# Design review: a minibinder for an ACT domain-containing protein

The target is an ACT domain-containing protein from Planctomycetota.

Target sequence: MPIVKQLTILLENSPGSLSNVCSALASKDINILAMSVLDTIDSGLIRMVVDDHEHAVSILKEAGLNVIETDVLSLEMTHKPGTLAEITKQLSKARINIEYAYVSVPPGDGQSIGIFWVSNLKKASEMLEG

Starting binder sequence: QKFTDRRFDRKIKFIEDNLKESSGAGYEKFRKIFQDLLARAKAARAAGDSKAFGDVFLEAILAFDEFARAKRQ

Predicted structure:
């Protein structure tokens, strides 16, 4: 099922803030599958999808961080030219807007993971799974 | 402290601007959302509750994204 939870974190602009978050998750054996870093109004906005969402949210909230959760589309993608173009074309034909997206390169010989925040998550999930 | 106050001011202005933009016909849902967010942001600031303020700001970013999407319809 390609609908997964994304966590979004608000971080102060200071050296080490993101590193501390990544280290806290790593210390609990939580892998960050995809991450996006954005600058916003005087703060860093970090979006990520992890392999143990509920545990990650608990850890980060206990550390005093601002955390919010959003449902997103997560797709495994063959790492070759045209894969992303095909996915985005399919969503466009179905009149599903992509409001933002980010991807990662998994370690080793794994496939890339693409994360998409879209206008109709259920429709997108059903279309792409089928 | 003054630097911290300016950060709250800019984030509150963000919510105020979106409340103003949501005054058009067909956007009453968003107007109510931004009104609630603004009241909560001001209350958190008055209480010195940085955690609550940050939570409201994250909610405002999500509401902004949904509002921007609705305006494109």
């Amino acid at each position: 099922m390609p609908i997964v939870k994304q966590l979004t974190i608000l971080l102060e602009n200071s050296p080490g803030s993101l590193s501390n978050v990544c280290s806290a998750l790593a210390s609990k054996d939580i892998n960050i599958l995809a991450m996006s870093v954005l600058d916003t109004i005087d703060s860093g906005l970090i979006r990520m999808v992890v392999d143990d969402h509920e545990h990650a949210v608990s850890i980060l909230k206990e550390a005093g961080l601002n955390v919010i959760e959003t449902d997103v589309l997560s797709l495994e993608m063959t790492h070759k030219p045209g894969t992303l173009a095909e996915i985005t074309k399919q969503l466009s034909k179905a009149r599903i807007n992509i409001e933002y997206a980010y991807v990662s390169v998994p370690p080793g010989d794994g496939q890339s993971i693409g994360i998409f925040w879209v206008s109709n998550l259920k429709k997108a999930s059903e279309m792409l799974e089928g | 402290q003054k630097f911290t106050d300016r950060r709250f001011d800019r984030k509150i202005k963000f919510i105020e601007d979106n409340l103003k933009e949501s005054s058009g016909a067909g956007y009453e849902k968003f107007r109510k959302i931004f009104q609630d967010l603004l009241a909560r942001a001001k209350a958190a600031r008055a209480a010195g509750d940085s955690k609550a303020f940050g939570d409201v700001f994250l909610e405002a970013i999500l509401a902004f994204d949904e509002f921007a999407r609705a305006k494109r319809q």

All structures and binding effects here are computed rather than measured, and they may be mistaken.

## 1. G54N

Binder Gly54, in helix 3, lies just within reach of target Leu10 and Asn66. Compared with the starting design, which is the initial baseline, the G54N mutant shows a predicted loss of affinity. It has no reliably modelled position on the target, possibly because there is little room for a side chain here.

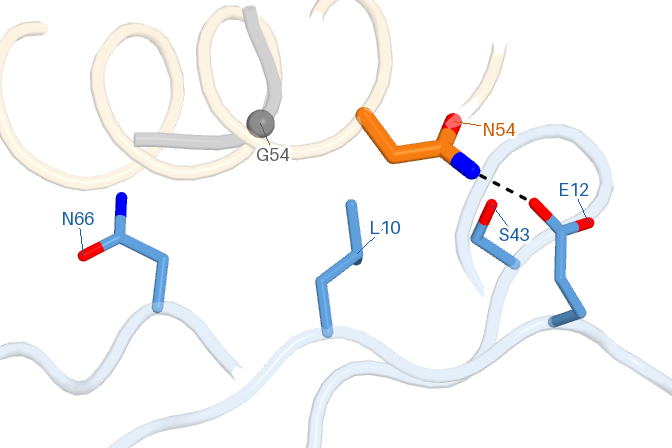
G54N near target Leu10, Glu12, Ser43 and Asn66, with the old residue in gray, the new in orange and the target's residues in blue. In every panel, a dashed line is a polar contact in that particular model; the text follows the consensus of the predictions, so the two can differ.

## 2. R69Y

Binder Arg69, in helix 3, rests against target Glu99, Trp117 and Ser119 and hydrogen-bonds to the backbone of target Val118. The predicted effect of R69Y is a looser hold. The new contacts are uncertain, but a rigid ring may fit poorly where arginine can bend.

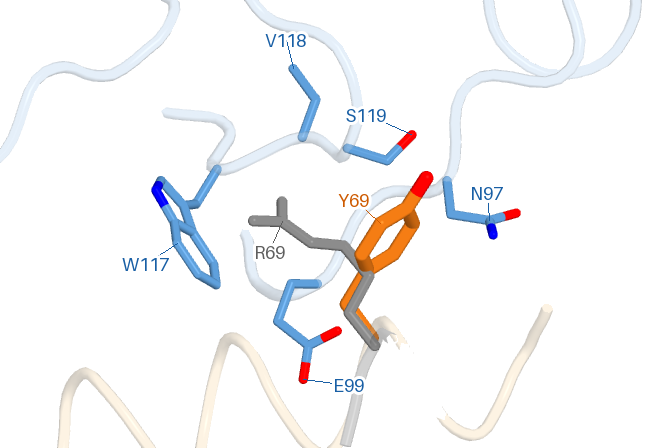
R69Y beside target Glu99, Trp117, Val118 and Ser119.

## 3. E59W

Binder Glu59, in helix 3, only grazes target Ile68. With E59W installed, the design is expected to be an inferior binder. No dependable complex emerges, and so faint an original contact does not explain the loss.

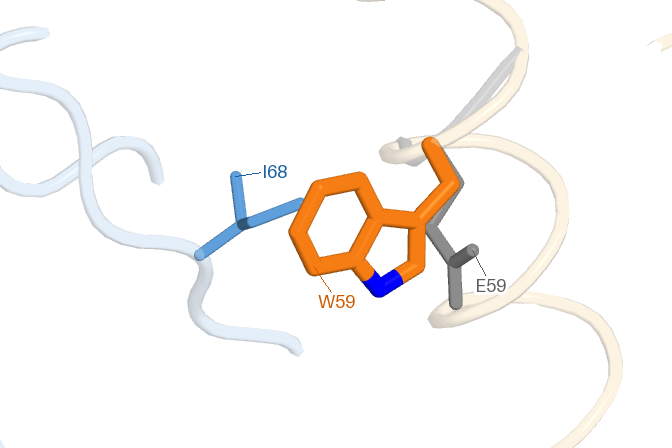
E59W overlaid on the baseline's pose, next to target Ile68.

## 4. E66A

Binder Glu66, in helix 3, leans on target Trp117. In this binder, E66A is predicted to reduce binding. The mutant's placement is unresolved, though alanine is plausibly too short to cover the tryptophan ring as glutamate does.

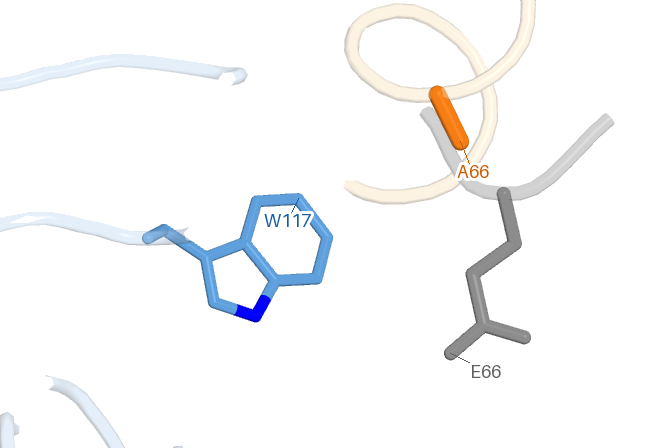
E66A beside target Trp117.

## 5. D65L

Binder Asp65, in helix 3, forms a salt bridge with target Arg47 and touches target Trp117. In terms of predicted binding, D65L is a step backward from the baseline. No clear binding mode is found. Leucine cannot pair with the arginine's charge, which probably accounts for the loss.

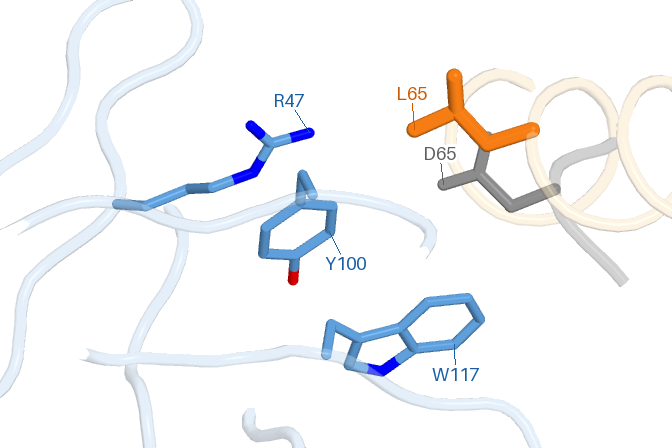
D65L among target Arg47, Tyr100 and Trp117.

## 6. L62F

Binder Leu62, in helix 3, sits against target Ile68. With L62F, the binder is modelled as holding the target less firmly. Its new contacts cannot be assigned with confidence. Both side chains are hydrophobic, so the ring's size or shape is the likelier problem.

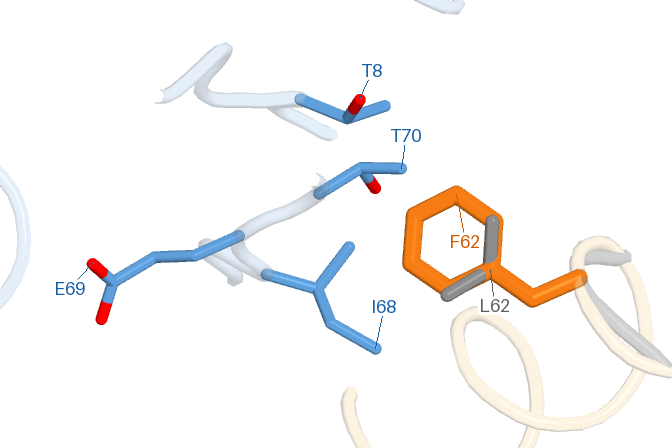
L62F overlaid on the baseline's pose, with target Thr8, Ile68, Glu69 and Thr70.

## 7. G54A

This substitution adds just a methyl group to binder Gly54, which skims target Leu10 and Asn66. Relative to the baseline, the mutant loses computed affinity, and the starting design stays in place. Its docking is uncertain, as with asparagine. The two results suggest that helix 3 approaches the target too closely here for even a small side chain.

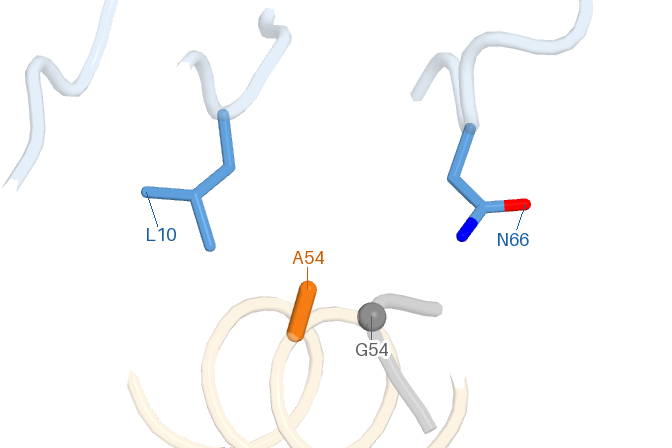
G54A facing target Leu10 and Asn66.

## 8. K51Y

Binder Lys51, in helix 3, meets a target loop at Gly64, and its backbone hydrogen-bonds to target Asn66. The predicted effect of K51Y is a far tighter hold, and this mutant becomes the baseline.

Tyr51 keeps the backbone bond, lies along target Gly64, Leu65 and Asn66, and adds a hydrogen bond to the Leu65 backbone. A large, uncharged side chain probably covers this loop better than lysine, whose charged tip prefers water.

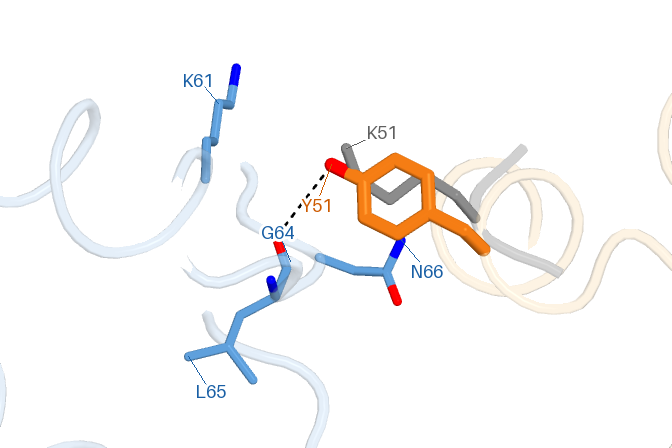
K51Y beside target Lys61, Gly64, Leu65 and Asn66.

## 9. R69A

In the new baseline, binder Arg69 contacts target Trp117 and Ser119 and bonds to the backbone of target Val118. With R69A installed, the design is predicted to be a superior binder, and the substitution is carried forward with K51Y.

Ala69 gives up the hydrogen bond and settles against target Glu99. Since tyrosine fares worse here, albeit in the starting design, small size may help this end of the helix seat itself.

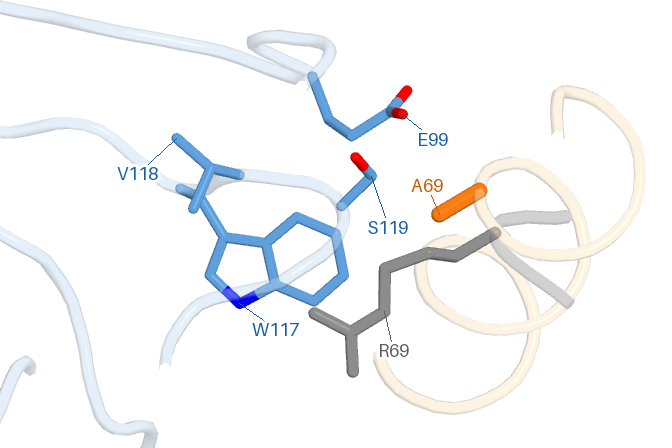
R69A with target Glu99, Trp117, Val118 and Ser119.

## 10. Y51M

Binder Tyr51 covers target Gly64 and Asn66, bonds to the target's Leu65 backbone, and bonds through its own backbone to Asn66. Y51M leaves predicted binding about the same, so tyrosine stays.

Met51 retains these contacts except the bond to Leu65. That bond therefore looks dispensable, and the advantage over lysine more likely comes from nonpolar contact with the loop.

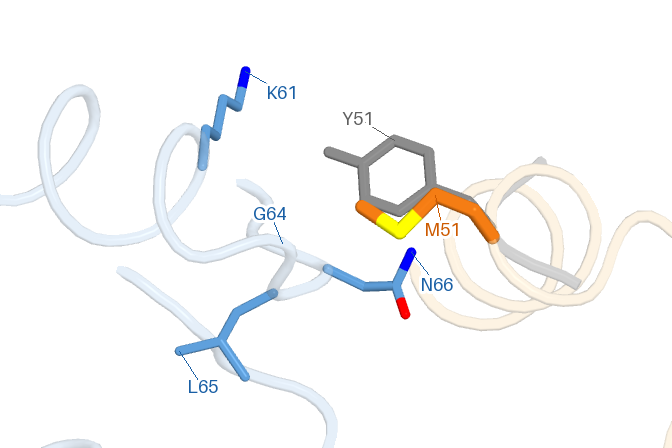
Y51M beside target Lys61, Gly64, Leu65 and Asn66.

## 11. L62K

Binder Leu62 now makes only glancing contact with target Ile68, Thr70 and Trp117. For predicted binding, L62K is neither a clear gain nor a clear loss, and it is not adopted.

Lys62 lies against target Ile68 and hydrogen-bonds to the target's Glu69 backbone. Elsewhere, binder Ala69 gains contact with target Trp117, while binder Phe57 loses target Thr40. The site seems open enough for a flexible, charged side chain.

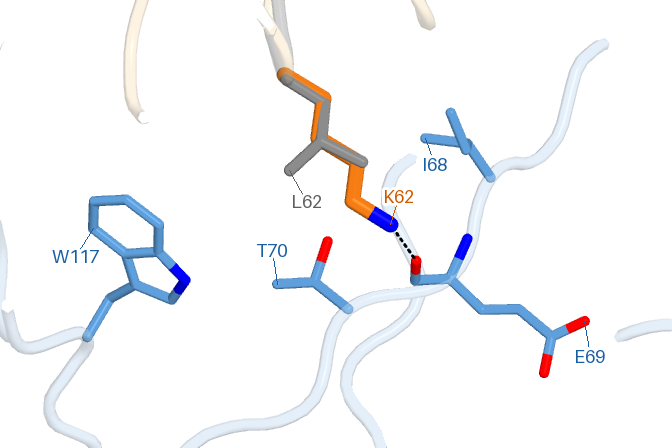
L62K near target Ile68, Glu69, Thr70 and Trp117.

## 12. D55R

Binder Asp55, in helix 3, hydrogen-bonds to target Asn66. Compared with the baseline, the D55R mutant shows a large loss of predicted affinity.

Arg55 rests on Asn66 and bonds to the backbone of target Val67, and binder Leu58 picks up target Thr8. However, binder Arg10 loses its packing against target Asp42, and binder Lys11 and Tyr51 lose their bonds to the backbones of target Ile41 and Leu65, respectively. The long side chain may shift the whole binder, disturbing both contacting helices.

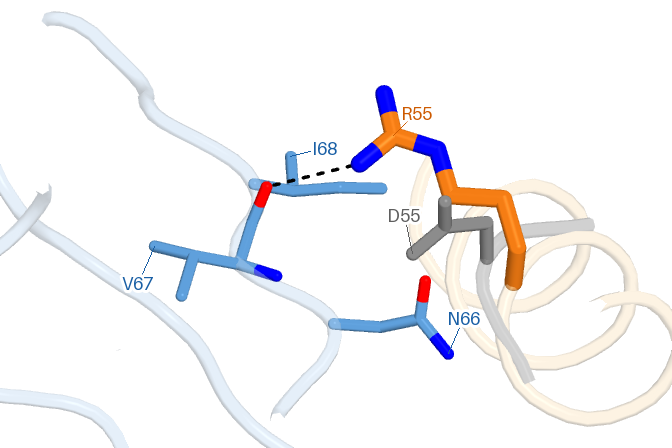
D55R beside target Asn66, Val67 and Ile68.

## 13. R6K

Binder Arg6, in helix 1, only brushes target Asp42. The computed hold with R6K is neither appreciably tighter nor looser, and arginine is retained. Lys6 has no lasting contact with the target. The substitution preserves the charge, and there appears to be little contact to lose.

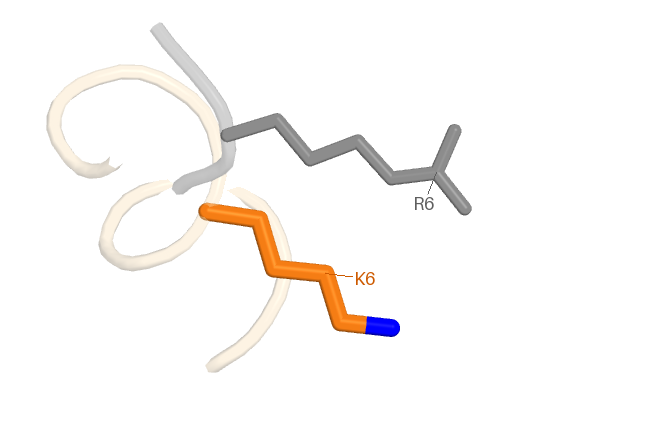
R6K, with no target residue near enough to be drawn.

## 14. D65L

Binder Asp65 still pairs with target Arg47 and touches target Trp117 in the K51Y/R69A baseline. With D65L installed here, the design is expected to be a far inferior binder. Once more it cannot be placed reliably on the target. A loss in both backgrounds suggests that gains elsewhere do not replace this salt bridge.

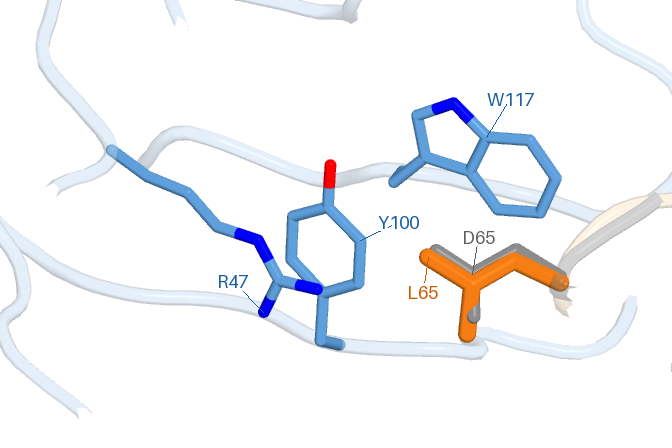
D65L overlaid on the baseline's pose, with target Arg47, Tyr100 and Trp117.

## 15. L62Y

Binder Leu62 sits at the fringe of target Ile68, Thr70 and Trp117. In this binder, L62Y sharply reduces predicted binding.

Tyr62 presses against Thr70 and Trp117, contacts that do not in themselves explain the drop. With phenylalanine also unfavorable and lysine tolerated, a rigid aromatic ring may keep the helix from seating properly.

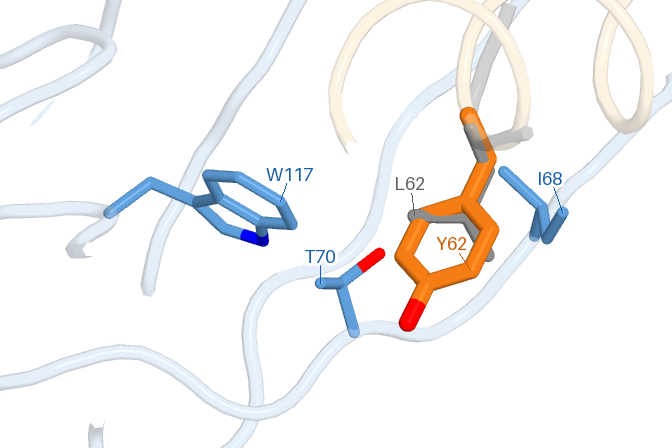
L62Y among target Ile68, Thr70 and Trp117.

## 16. R7Q

Binder Arg7, in helix 1, forms a salt bridge with target Glu12 and touches target Asp42, both in loops. In terms of predicted binding, R7Q is an improvement, and it joins K51Y/R69A in the baseline.

Gln7 gives up the salt bridge and hydrogen-bonds to the Asp42 backbone. Binder Arg6 gains a salt bridge with Asp42 and binder Phe3 reaches target Leu10, although binder Phe57 loses target Thr40. The shorter, neutral side chain may help by letting its neighbors engage.

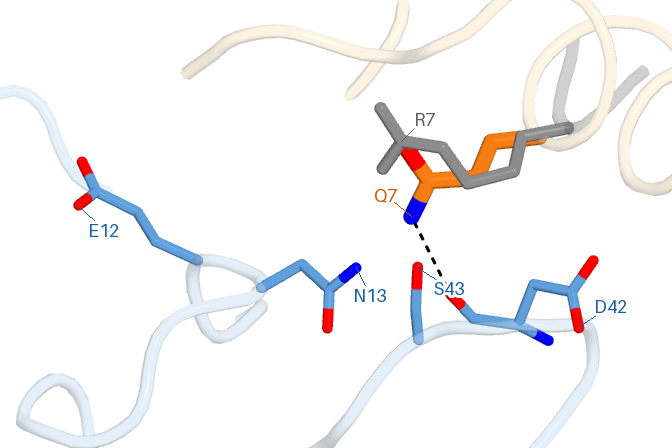
R7Q near target Glu12, Asn13, Asp42 and Ser43.

## 17. F57E

Binder Phe57, in helix 3, nestles against target Leu10 and Ile41. With F57E, the binder is predicted to hold the target less firmly.

Glu57 keeps Leu10 and hydrogen-bonds to target Ser43, but leaves Ile41. Binder Gln7 and Ile61 gain packing against target Asp42 and Thr40, respectively, while the Phe3 contact, Arg6 salt bridge and Gln7 hydrogen bond that came with R7Q all disappear. A carboxylate probably suits this hydrophobic patch poorly.

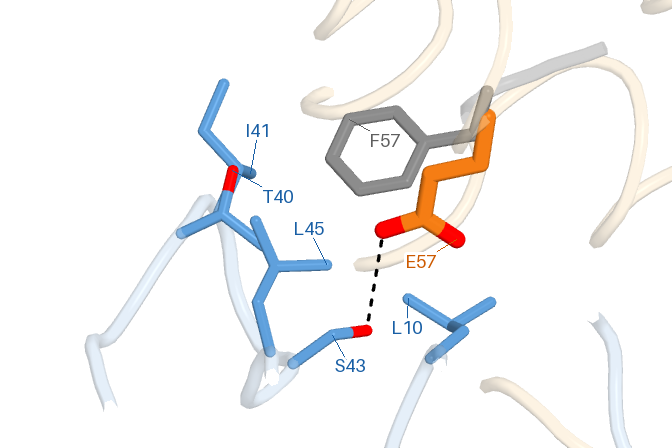
F57E among target Leu10, Thr40, Ile41, Ser43 and Leu45.

## 18. R6Q

With Gln7 beside it, binder Arg6 forms a salt bridge with target Asp42. Against this baseline, the R6Q mutant shows a predicted loss of affinity and is not kept.

Gln6 makes no persistent target contact, so the missing charge pair is the likely cause. R6K, which has little effect, both keeps the charge and comes before this bridge forms.

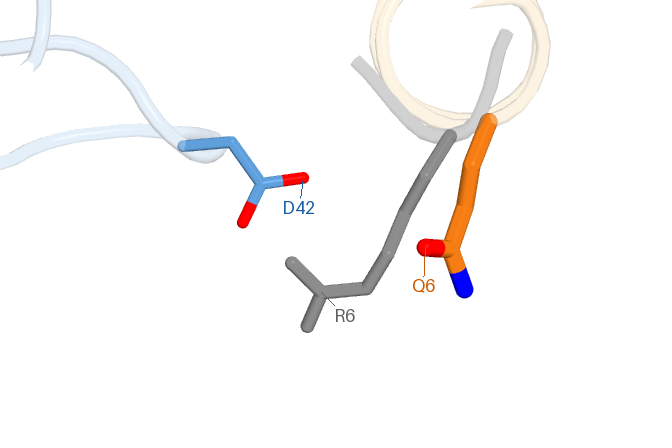
R6Q near target Asp42.

## The resulting design

The best design overall is R7Q/K51Y/R69A, predicted to bind far better than the start, with a confidently modelled interface.

Final binder sequence: QKFTDRQFDRKIKFIEDNLKESSGAGYEKFRKIFQDLLARAKAARAAGDSYAFGDVFLEAILAFDEFAAAKRQ

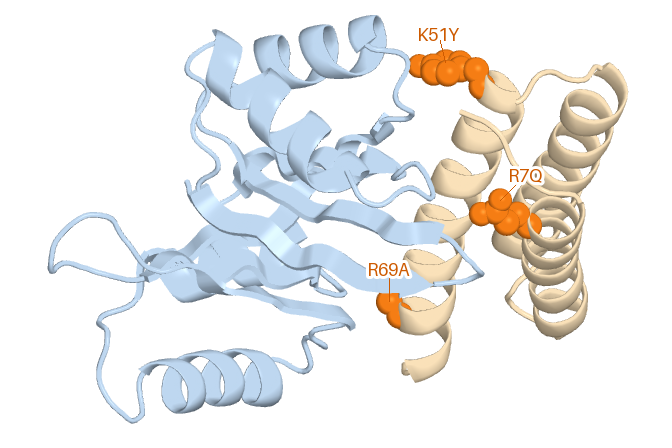
The whole final complex, with the target in pale blue, the binder in pale orange and the R7Q/K51Y/R69A side chains as orange spheres.

## What this target wants from a binder

The predictions favor a hydrophobic face on helix 3 laid across the target's strands. Binder Phe57 meets target Leu10 and Ile41, and replacing it with glutamate is unfavorable. Binder Leu58 contacts target Leu10 and the stretch from Asn66 to Ile68, and binder Ile61 meets target Leu45, though neither position is varied.

Around that face, the predictions favor a large, uncharged residue at binder position 51, either tyrosine or methionine, with glycine at 54, leucine or lysine at 62, and a small alanine at 69. They also favor keeping binder Asp55 for target Asn66, Asp65 for target Arg47, and Glu66 for target Trp117. On helix 1, the preferred arrangement is a positive Arg6 and a neutral Gln7, which join binder Arg10 around target Asp42.

The changes to avoid, by these predictions, are adding a side chain at binder position 54, placing aromatic rings at 59, 62 or 69, putting arginine at 55, and removing the charged side chains at 6, 65 or 66.